# Shaping a minibinder interface against a DUF1877 family protein

The starting design, a 65-residue minibinder, was modelled against a DUF1877 family protein.

Target sequence: MSYQAMWFLIPAPADVVERHGPRLRTLLDAHAADPGNRALRRRWEREGLAPEELEELAVGLLGEDPDGLYAVWEDCGTAGPCAAVQARNRYPVLGLAHGLGPERTAGLPGWFGDVVVGPEEVRAALPAVEAVFDLDGAERRAAERRALDALRTDDLSGLFDAVLPVWRAAAEAGHGLIGAQFVP

Starting design: PDLDAMSPKEAAEYLIRVFESQDASKIVEKLREAINTDELDEVLESGKKTYDMLVRFFGVVDVPQ

The binder's stretch from Asp23 to Ile27, a loop running into helix 2, lay against both ends of the target chain, with Asp23 forming a salt bridge to target Arg88. Binder helix 3 set Met53, Leu54, Phe57 and Phe58 on a largely hydrophobic surface that included target Met6, Phe8 and Trp73.

All structures and outcomes here were computed, and none was measured in a laboratory. Each candidate was built from the incumbent, the best design up to that point, and compared with it.

## The Trp73 patch and the target's chain ends

The first candidate carried E29F and R56F, and was predicted to bind tighter than the starting design. Binder Arg56 had only grazed target Trp73 and Gly77, whereas Phe56 settled against Trp73, Thr78 and Cys82. Position 29 made no lasting contact in either form, so covering this patch with a nonpolar ring was the likelier cause. Both edits were kept.

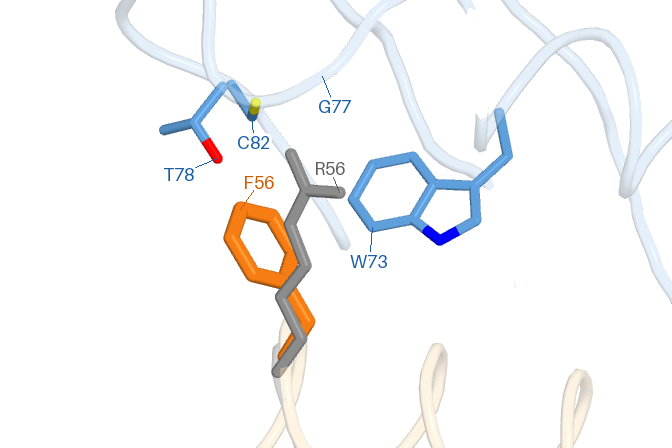
R56F is shown with target Trp73, Gly77, Thr78 and Cys82, with the old side chain gray, the new one orange and target residues blue. These views use one predicted model apiece and draw its polar contacts as dashes; only those that persist from model to model count as bonds in the text.

With Q22R, S25T and F58H, predicted affinity sank below the incumbent's. Binder Phe58 had rested on target Met6, Ala84, Val85 and Gln86, but the more polar histidine held none of them. Thr25 lost touch with target Met1, and position 22 stayed peripheral. The pose also shifted, and binder Lys49 lost its salt bridge to target Glu74.

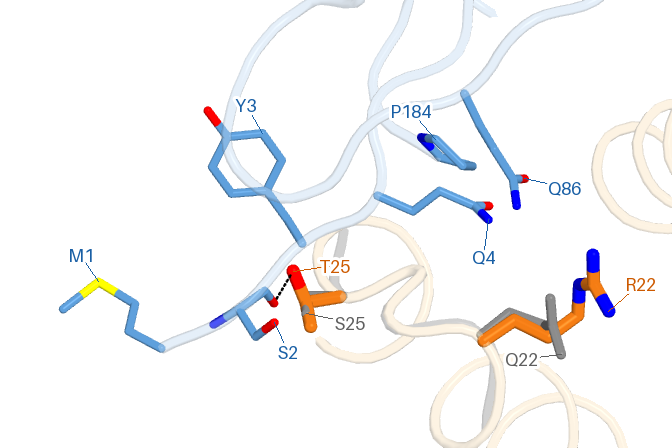
S25T and Q22R are shown with target Met1, Ser2, Tyr3, Gln4, Gln86 and Pro184.

For Q22E and D23F, computed binding persisted essentially unchanged. Binder Phe23 gave up the salt bridge to target Arg88 but lay against Ser2, Tyr3 and Arg88, keeping the backbone hydrogen bond to Gln4. Packing may have compensated for the lost charge pair. The incumbent stayed.

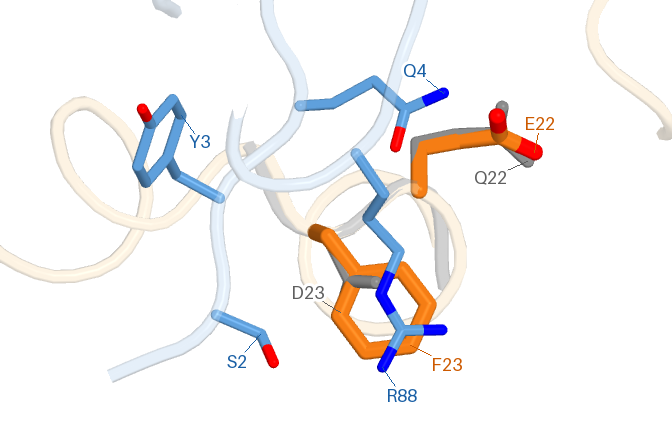
D23F and Q22E are shown with target Ser2, Tyr3, Gln4 and Arg88.

With D23T, A24R, K26E and L54D in place, the target was predicted to be engaged far worse. No reliable pose emerged, so new contacts could not be read. Binder Leu54 had touched target Met6, and a carboxylate in that nonpolar setting would plausibly be costly, but the other edits all altered the stretch holding the target's chain ends.

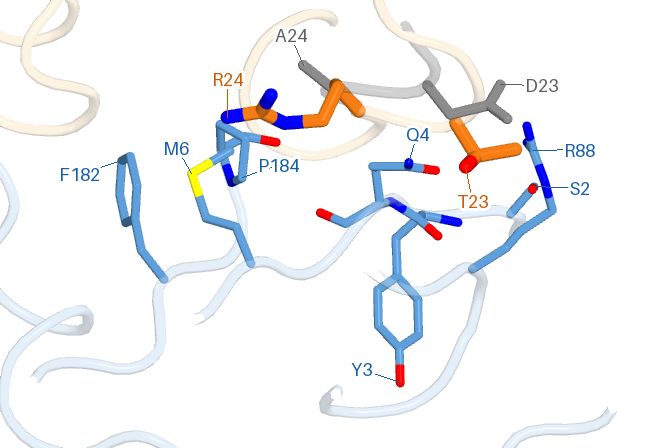
D23T and A24R are shown with target Ser2, Tyr3, Gln4, Arg88 and Pro184, the candidate laid onto the earlier design's pose.

The I27S and K30Y candidate was predicted to bind about the same as the incumbent, and was not retained. Shortening binder Ile27 loosened its contact with target Pro184, which binder Thr50 now touched, while Tyr30 found no steady partner. A large side chain at 27 therefore seemed dispensable.

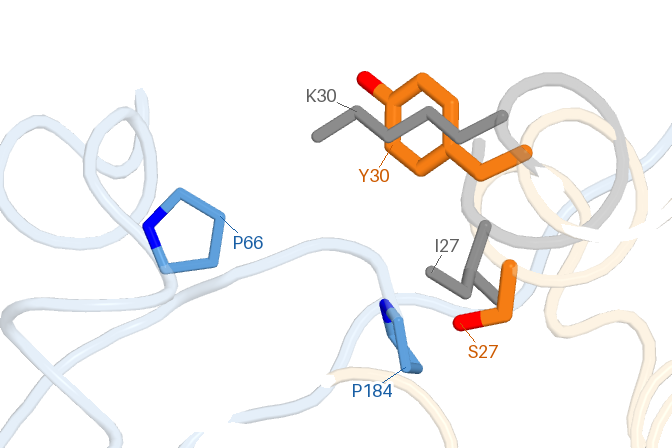
I27S and K30Y are shown with target Pro66 and Pro184.

## Along the face of helix 3

S46Q and F58H lowered the expected affinity. Binder Gln46 lost the hydrogen bond serine had made to target Asp67. His58 this time touched target Met6 and hydrogen-bonded to Gln86, but left Ala84 and Val85, so the polar bond may have been a poor exchange for nonpolar coverage. The binder's Lys49 again parted from target Glu74.

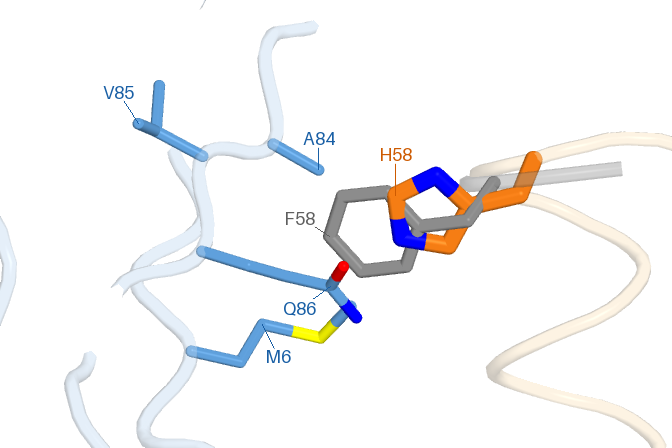
F58H is shown with target Met6, Ala84, Val85 and Gln86.

For T50F and F57W, modelled binding deteriorated. Binder Phe50 traded a hydrogen bond to target Tyr70 for contact with Met6, Tyr70, Phe182 and Pro184, and Trp57 kept the partners phenylalanine had. The contacts did not explain the decline, although crowding by the larger side chains was possible.

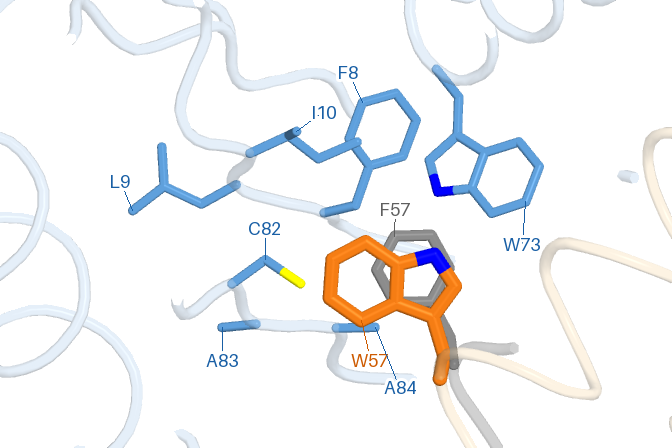
F57W is shown with target Phe8, Ile10, Trp73, Cys82 and Ala84.

With M53W and F56G, predicted engagement was worse than the incumbent's. Binder Trp53 reached target Ile10 but left Phe182, while glycine at 56 abandoned Trp73, Thr78 and Cys82. Neighboring binder Phe57 lost target Ile10 and Trp73. Uncovering the patch probably hurt, and glycine also tends to destabilize helices.

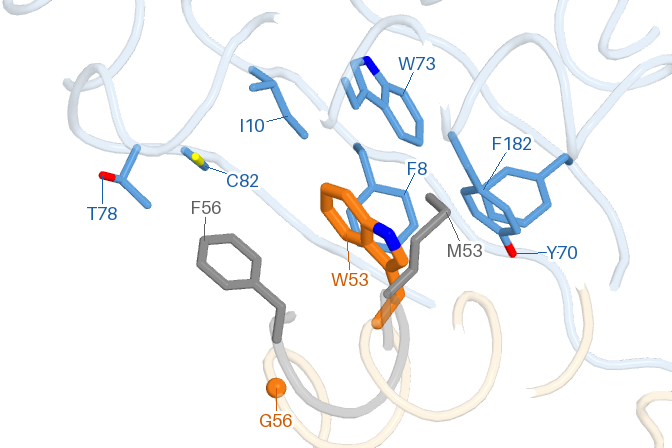
M53W and F56G are shown with target Phe8, Ile10, Tyr70, Trp73, Thr78, Cys82 and Phe182.

## The binder loop and the flanks of the hydrophobic surface

The candidate with A24Q, S25N and S46R was predicted to bind tighter. Binder Arg46 replaced a hydrogen bond to target Asp67 with a salt bridge. Gln24 met target Gln4 where alanine had touched Pro184, and Asn25 kept Met1 and Ser2 while releasing the backbone bond to Pro184. Either the charge pair or the rearranged loop could have helped, and all three edits were carried forward.

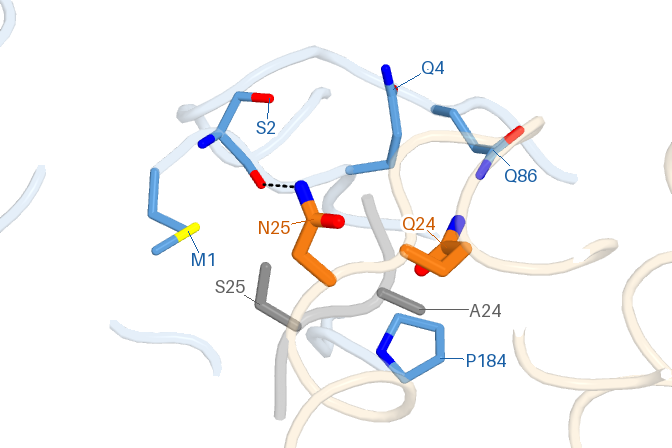
S25N and A24Q are shown with target Met1, Ser2, Gln4, Gln86 and Pro184.

With N25T, F29L, F56L and F57V, predicted affinity fell far below the incumbent's. Binder Leu56 kept the same partners and Leu29 touched target Met1, but the short Val57 no longer reached Ile10 or Cys82. Thr25 lost target Met1 and the hydrogen bond to Ser2. Both the hydrophobic center and the loop's hold thus appeared to have thinned.

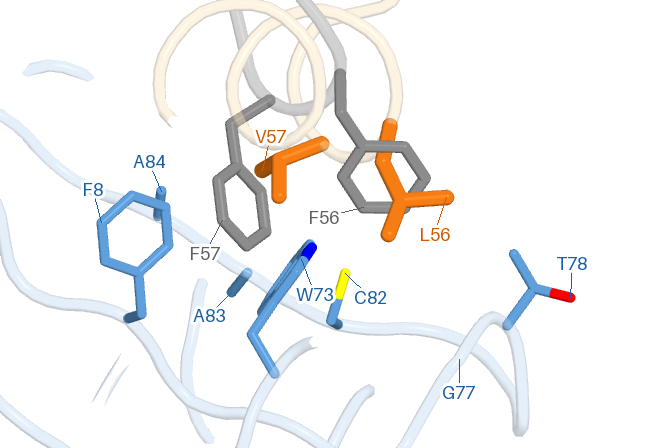
F57V and F56L are shown with target Phe8, Trp73, Thr78, Cys82 and Ala84.

For D23F, N25E, K26E and F58Y, computed binding deteriorated sharply. Binder positions 23, 25 and 26 lost their hydrogen bonds to target Ser2, Gln4 and Val183, along with the Arg88 salt bridge. Tyr58 kept most of phenylalanine's partners and bonded to the target's Val85 backbone. D23F had been tolerated earlier, which cast suspicion on the new glutamates or the tyrosine, though the surrounding loop had since changed.

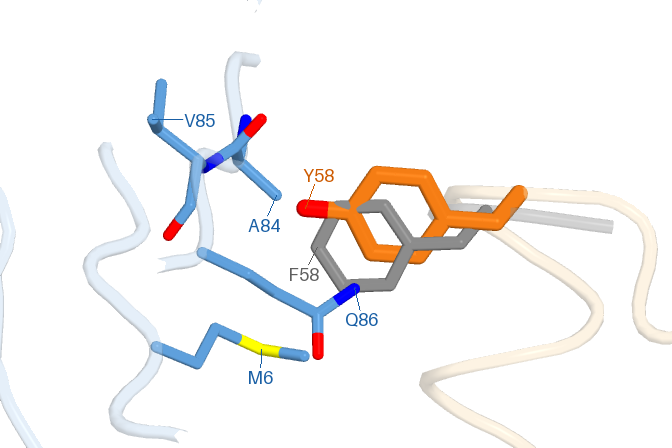
F58Y is shown with target Met6, Ala84, Val85 and Gln86.

With E42K and T50A in place, the target was predicted to be engaged better, and this candidate became the incumbent. Binder Ala50 gave up the hydrogen bond to target Tyr70, and Lys42 only brushed Asp67. Elsewhere, binder Gln24 bonded to the target's Gln4 backbone and Lys26 met Met1 and Tyr3. A smaller residue at 50 may have eased the fit, or the charge reversal may have suited the acidic Asp67.

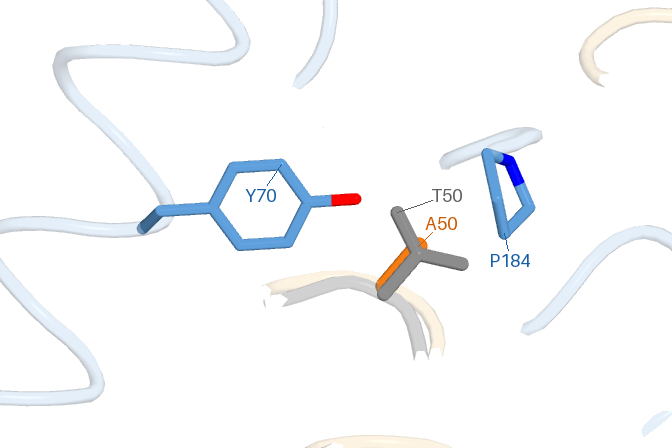
T50A is shown with target Tyr70 and Pro184.

The K9R, S21K, D52Q and D62P candidate was also predicted to bind tighter, and its edits were adopted. Only binder position 52 touched the target, lying against Trp73 before and after, while binder Ala50 settled onto target Pro184. Removing a negative charge near target Glu74 might have helped, but the contacts offered no clear explanation.

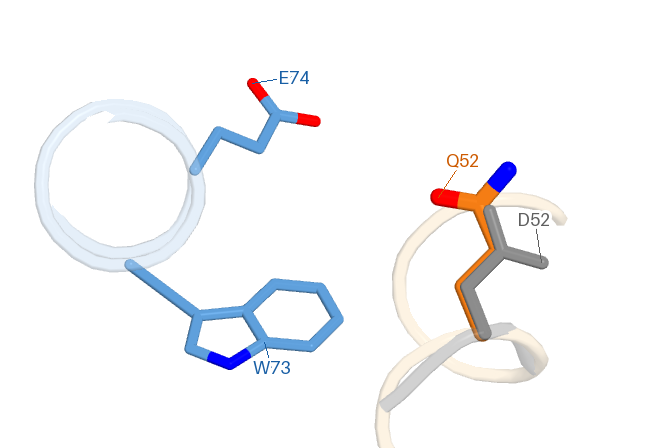
D52Q is shown with target Trp73 and Glu74.

## Around the target's Gln4 and Phe8

Q22T and Q24E sent the expected affinity far below the incumbent's. Binder Glu24 gained a hydrogen bond to target Gln86 but lost Pro184 and the bond to the Gln4 backbone, and binder Asp23 and Asn25 shed bonds too. Glutamate lacks glutamine's side-chain hydrogen-bond donor, which may have unsettled this network. Position 22 remained marginal.

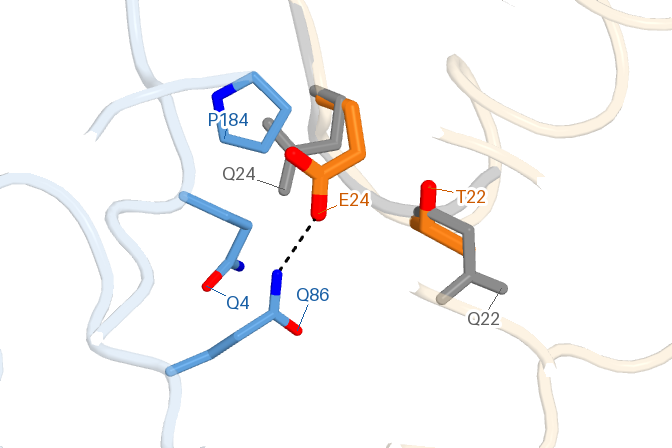
Q24E and Q22T are shown with target Gln4, Gln86 and Pro184.

For R46E and M53I, modelled binding weakened greatly. Binder Glu46 lost the salt bridge and brought a like charge near target Asp67. The branched Ile53 missed target Phe8 and Phe182, both reached by flexible methionine, and binder Phe57 also left Phe8. Either edit could have accounted for the decline.

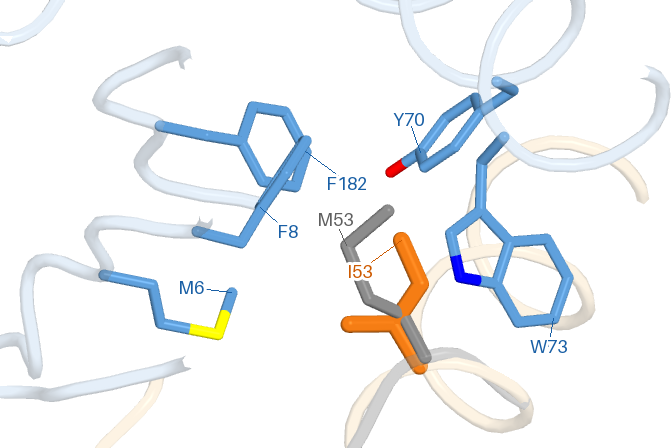
M53I is shown with target Met6, Phe8, Tyr70, Trp73 and Phe182.

With Q24Y, N25D and F58Y, predicted engagement was far worse. Binder Tyr24 exchanged the bond to the target's Gln4 backbone for one to Gln86, and Asp25 kept only part of asparagine's bonding to Ser2. Tyr58 bonded to the target backbone at Ala84 and Val85 but left Met6. The new polar contacts apparently did not repay these losses.

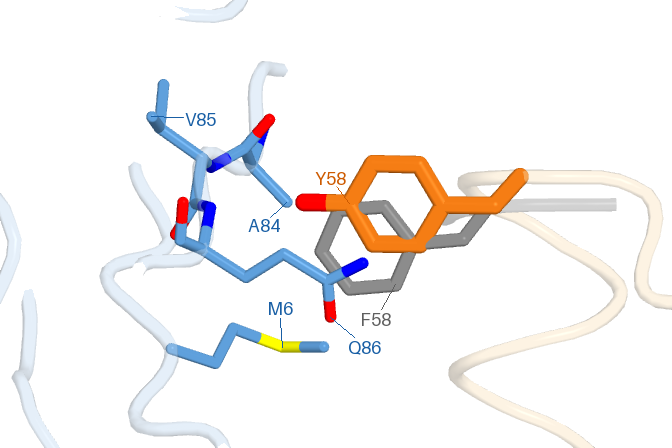
F58Y is shown with target Met6, Ala84, Val85 and Gln86.

## What the target asked of a binder

The best design overall was the candidate that added K9R, S21K, D52Q and D62P. Its interface was modelled with confidence, and it was predicted to bind far better than the start.

Final design: PDLDAMSPREAAEYLIRVFEKQDQNKIVFKLREAINTDELDKVLERGKKAYQMLVFFFGVVPVPQ

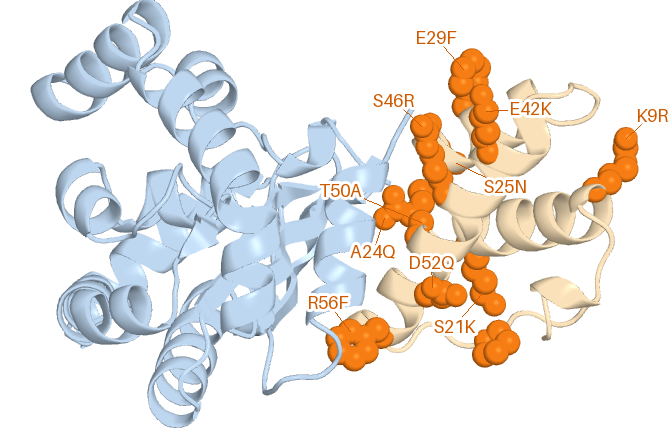
The whole final complex is shown with the target pale blue, the binder pale orange and side chains that differ from the start as orange spheres.

Because edits always came in groups, preferences at individual positions remained inferences. On binder helix 3, the predictions favored flexible Met53 and phenylalanines at 56, 57 and 58, together covering target Met6, Phe8, Trp73, Cys82 and Ala84. Beside them, they favored a small residue at 50, and positive Arg46 and Lys49 opposite target Asp67 and Glu74. In and just after the binder loop, they favored the neutral amides Gln24 and Asn25 for hydrogen bonding to target Gln4 and Ser2, with Asp23 paired to Arg88, although that salt bridge was replaceable in one setting.

The predictions argued against acidic residues at binder positions 24 to 26, 46 and 54, histidine or tyrosine at 58, and stripping the side chain from 56. Candidates that made 53 branched or bulkier, or 57 smaller or larger, also fared worse, suggesting that this surface rewarded a close fit more than added bulk.